Minibinder variants against a DUF6894 domain-containing protein

The target was a DUF6894 domain-containing protein from Alphaproteobacteria.

Target sequence: MARYYLHLRDHSDETLDPEGVDLPDLDAVKEIALISARDILSADLQSGGLLDLRLRIDAEDRCGKVVHSLAFEDAFQTIPRAA

Starting design: SEAIRLLREFADRAIERLRETPASELPEVAEELIEEYEEIRRRAGEESALTFIQQRLRIALGIPLVRPGLRAARLISIYQLKQIRRELEEAERQ

None of these binders was made or assayed, so every structure and binding effect is a prediction.

The first mutant combined L70Y, K82R and R86M and ranked far worse than the starting design. Binder L70 had packed on target D39, and R86 had grazed target D13. Binder K82 had formed a salt bridge with target D13 and hydrogen bonds to T15 and the E14 backbone. The mutant had no reliable pose, so the loss could not be traced to one replacement.

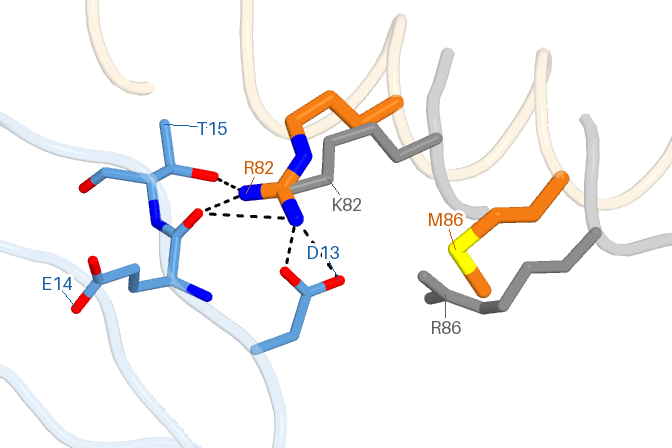
K82R and R86M beside target D13, E14 and T15, with old side chains gray, new ones orange and target residues blue. Only one of the repeated predictions is pictured each time, with dashes for its possible hydrogen bonds; a bond that most other predictions lack is treated as absent in the text.

I76E with Y79R, both in the binder's fourth helix, ranked better and became the running best. I76 had packed on target D39, I40 and A43, whereas E76 lay on I40 and D44, close to the latter's like charge. Y79 had packed on target L8, I40, D44 and L55 and hydrogen-bonded to D44. R79 kept the leucine contacts and formed a salt bridge with target D52. Arginine's long stem and charged tip plausibly suited this mix of leucines and acids, but the pose also shifted, and neither replacement was tried alone.

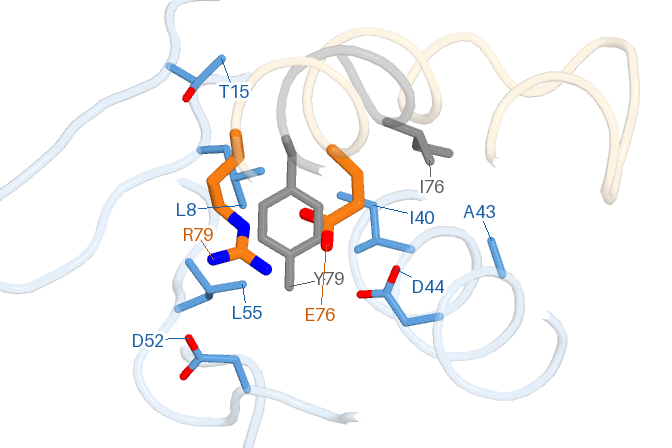
Y79R and I76E among target L8, I40, D44, D52 and L55.

R74E with K82A was strongly disfavored by the calculation. Binder R74 had packed on target P18 and paired with E19, while K82 had held target D13 through T15. No dependable pose remained. Removing two positive charges and adding a negative one probably suited this acidic target loop poorly.

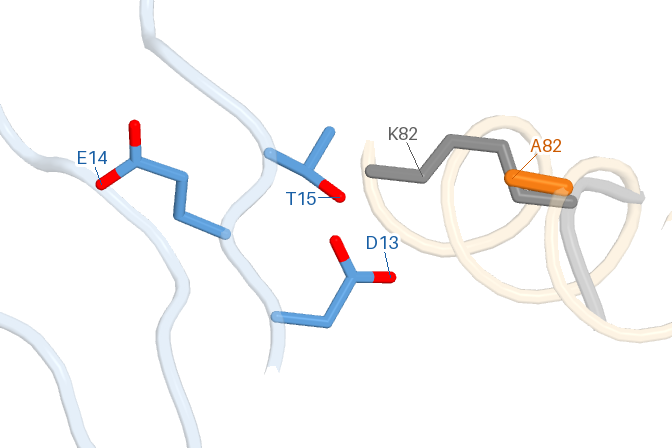
K82A, overlaid on the earlier pose, with target D13, E14 and T15.

V66H, R67Q and R79S together ranked far below the running best. Binder V66 had packed on target A43 and Q46, and R67 had hydrogen-bonded to target S42. Serine is too short to span R79's contacts with target L8, L55 and D52, though the uncertain pose left each replacement's share unknown.

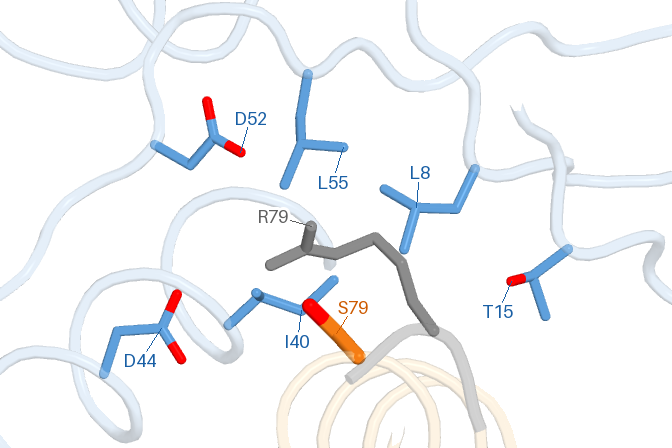
R79S near target L8, D52 and L55.

The pairing of I59K and L75P was predicted to be very damaging. I59, in the binder's third helix, had packed on target S47 and G48, and L75, in the fourth, on target L8, T15 and D17. The mutant could not be placed with confidence. Proline may have distorted the helix, while lysine put a charge at a packing position.

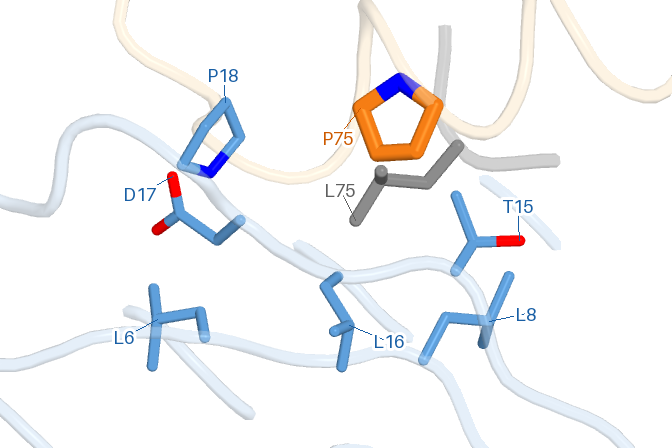
L75P with target L8, T15 and D17.

A mutant carrying R19L, V66T and R79H was expected to reduce affinity sharply. Binder R19 had only brushed target P18, but V66 had rested on target A43 and Q46, and R79 had paired with target D52. The new pose was unreliable. Histidine, shorter and mostly uncharged, was unlikely to preserve that salt bridge.

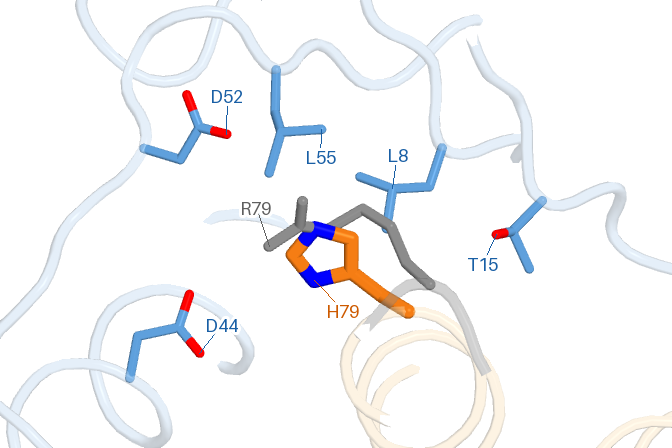
R79H near target L8, D52 and L55.

R67L with R71Q was favored by the calculation, and both were carried forward. In the loop before the binder's fourth helix, L67 traded a hydrogen bond to target S42 for packing on D39 and A43. Binder R71 had paired with target D17 and bonded to the G20 backbone, whereas Q71 only skimmed G20 and V21. Elsewhere, the binder's A23 backbone bonded to target E19, P68 packed on D39 and R79 now paired with D44. These gains may have outweighed the lost contacts.

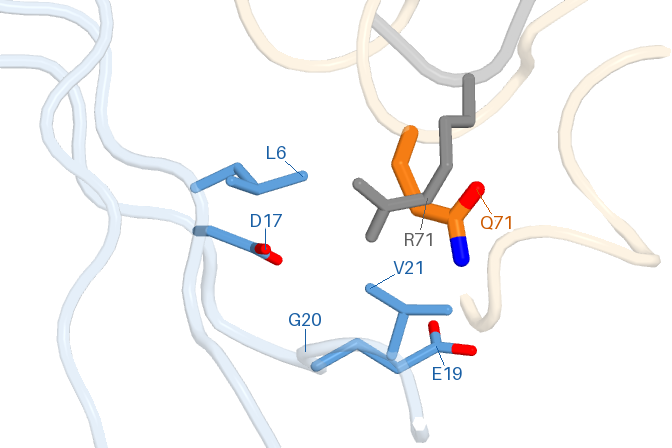
R71Q beside target D17, G20 and V21.

A23R with R79W ranked much worse. A23, in the binder's second helix, had met target E19 through its backbone, and R79 had bridged to target D44 while packing on L8 and L55. No trustworthy pose emerged. Tryptophan could not supply the charge, and arginine at 23 may have crowded a close backbone approach.

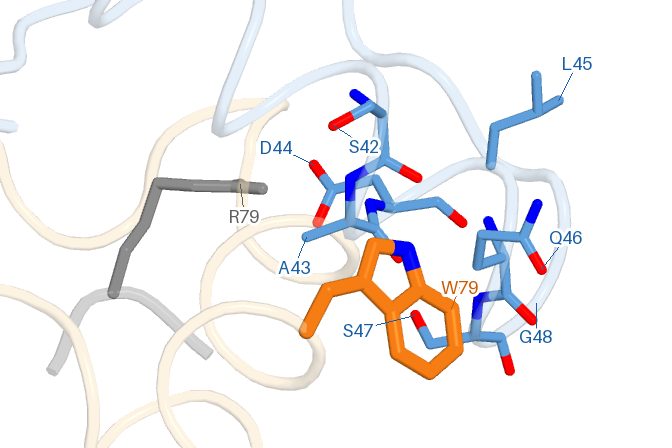
R79W, overlaid on the earlier pose, with target A43, D44, Q46 and S47.

The calculation also heavily disfavored A23I with L75R, and gave no settled pose. Binder A23 had bonded to target E19, and L75 had lain on target L8, T15 and D17. Arginine might seem a partner for D17, but it may have fitted poorly in a space occupied by leucine.

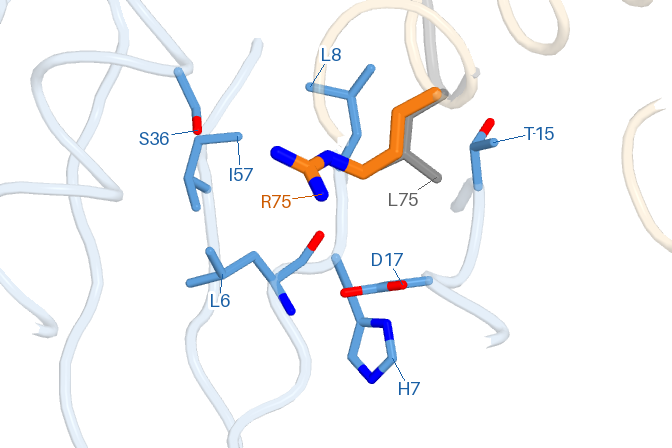
L75R, overlaid on the earlier pose, with target L6, L8, T15 and D17.

Q71V and Q80R together were predicted to be highly damaging. Binder V71 packed on target L6 and V21, where glutamine had made little contact. Binder Q80 had hydrogen-bonded to target D44, while R80 packed on A43 and bonded to its backbone. Losing the D44 bond may have mattered, but the contacts did not explain so large a drop.

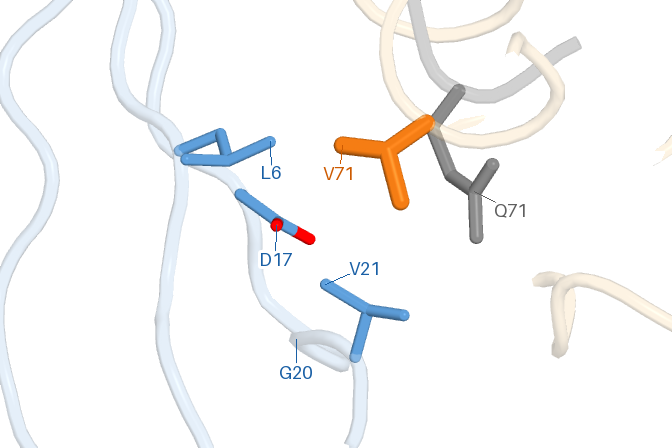
Q71V near target L6, G20 and V21.

The combination of A23Q, L75Q and R79L fell far behind the running best and lacked a credible pose. It enlarged the binder residue next to target E19, put a polar group where L75 had packed on target L8, and removed R79's salt bridge to target D44. Any of these could have contributed.

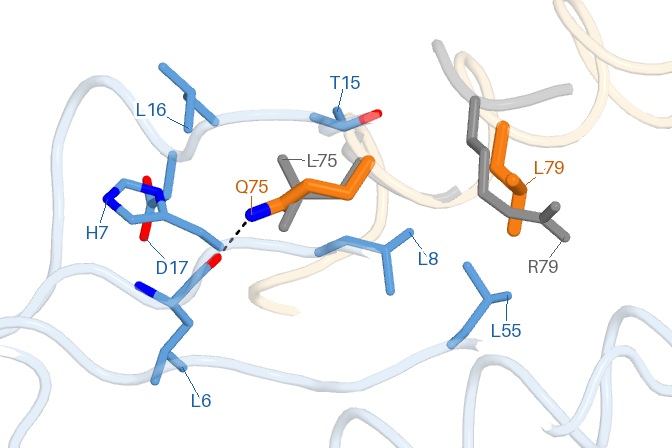
L75Q and R79L among target L8, T15, D17 and L55.

L67R with L75E was expected to reduce affinity greatly, and its pose was unresolved. The binder's leucines had covered target D39 and A43, and target L8, T15 and D17, respectively. Arginine at 67 had been compatible with earlier poses, so suspicion fell more on E75, which would bring an acid near target D17.

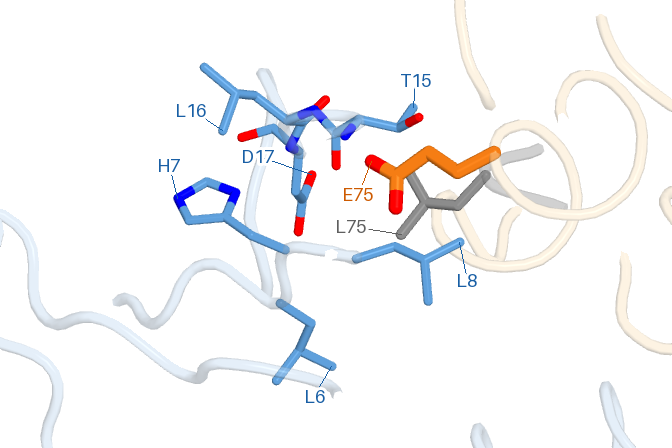
L75E with target L8, T15 and D17.

R19K, Q71R and E76L together ranked far worse. Binder K19 grazed target P18 as arginine had. R71 regained target D17 and the G20 backbone and packed on V21, while L76 kept target I40 without the like-charge clash at D44. R79 paired with target D52, but binder I59, P68 and L75 lost packing on target S47, D39 and D17, respectively. Those losses may have counted, since the contacts at the replaced positions did not explain the result.

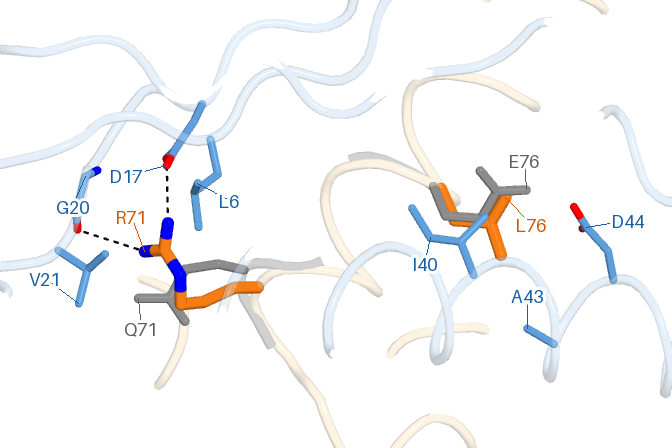
Q71R and E76L with target D17, G20, V21, I40 and D44.

I78A with R79F was strongly disfavored and yielded no firm pose. Binder I78 had packed on target T15, which alanine would struggle to reach. Phenylalanine could in principle cover target L8 and L55 as R79 had, but could not pair with D44.

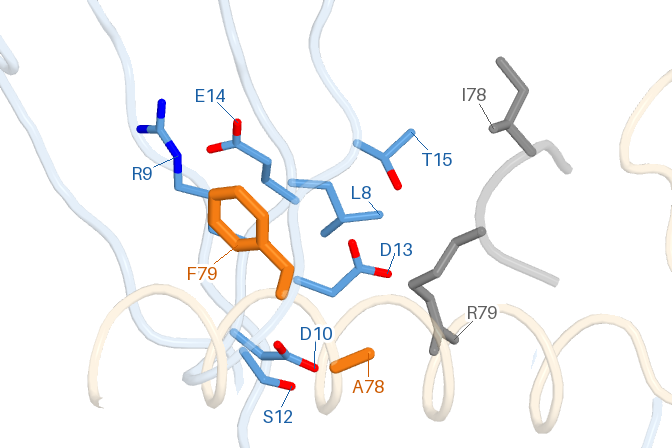
R79F and I78A, overlaid on the earlier pose, with target L8, D13, E14 and T15.

A23S, L70S and Q71R were predicted to be advantageous together and gave a new running best. Binder S23 kept the backbone bond to target E19 and added another hydrogen bond to it. L70 had no longer held a steady contact, whereas S70 packed on and hydrogen-bonded to target D39. R71 again engaged target D17, G20 and V21. Binder V66 gained packing on target A43 and Q46, although the contacts of P68 with D39 and R79 with D44 were lost. Because Q71R had also appeared in a much worse mutant, its effect seemed to depend on its companions, here two small hydroxyl donors facing target acids.

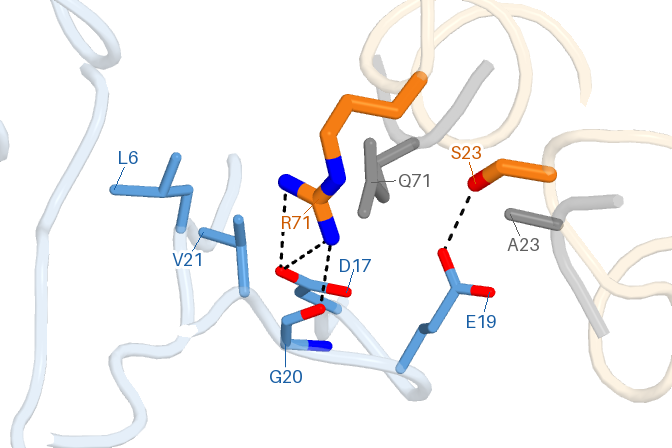
Q71R and A23S beside target D17, E19, G20 and V21.

F10L with L67H ranked well below the running best, a large setback. Binder position 10 had no steady target contact with either side chain. H67 kept L67's packing on target D39 but lost A43, and binder R86 lost a salt bridge with target D13. Poorer packing at 67 or a change within the binder from F10L could have been responsible.

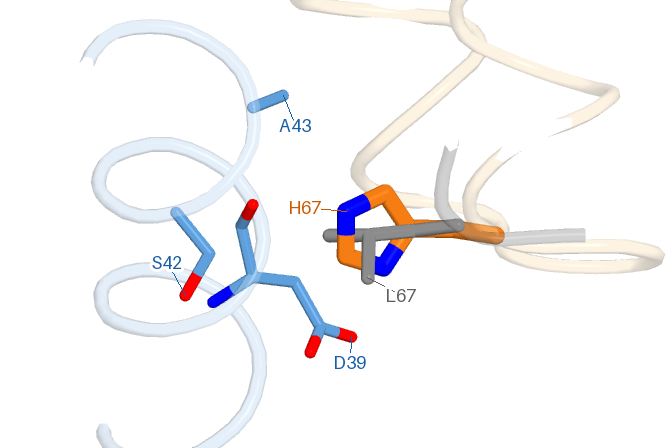
L67H near target D39, S42 and A43.

The best design overall carried A23S, R67L, L70S, I76E and Y79R, with arginine restored at 71. It ranked far better than the start and had a confidently predicted interface.

Final design: SEAIRLLREFADRAIERLRETPSSELPEVAEELIEEYEEIRRRAGEESALTFIQQRLRIALGIPLVLPGSRAARLESIRQLKQIRRELEEAERQ

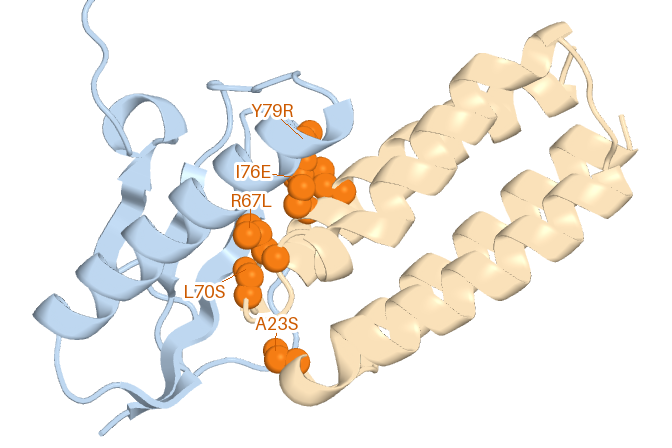
The final complex, with the target pale blue, the binder pale orange and side chains that differ from the start as orange spheres.

The predictions favored a binder that met this target's acids with positive charges and hydrogen-bond donors. The fourth helix carried most of the interface, with binder R71 paired to target D17, R74 to E19, R79 to D52, and K82 and R86 to D13. Small donors at binder 23 and 70 suited target E19 and D39, and Q80 bonded to target D44. Nonpolar side chains supplied the packing: binder L75 on target L8 and T15, I78 on T15, A72 on I40, V66 and L67 on A43, and I59 on S47. Binder E76 belonged to the favored design despite lying near target D44.

The calculation disfavored every mutant that replaced L75, R79 or K82, reversed the charge at 74, or put a side chain larger than serine at 23, so these are the changes to avoid. Each came with other replacements, which makes the preferences at single positions inferences.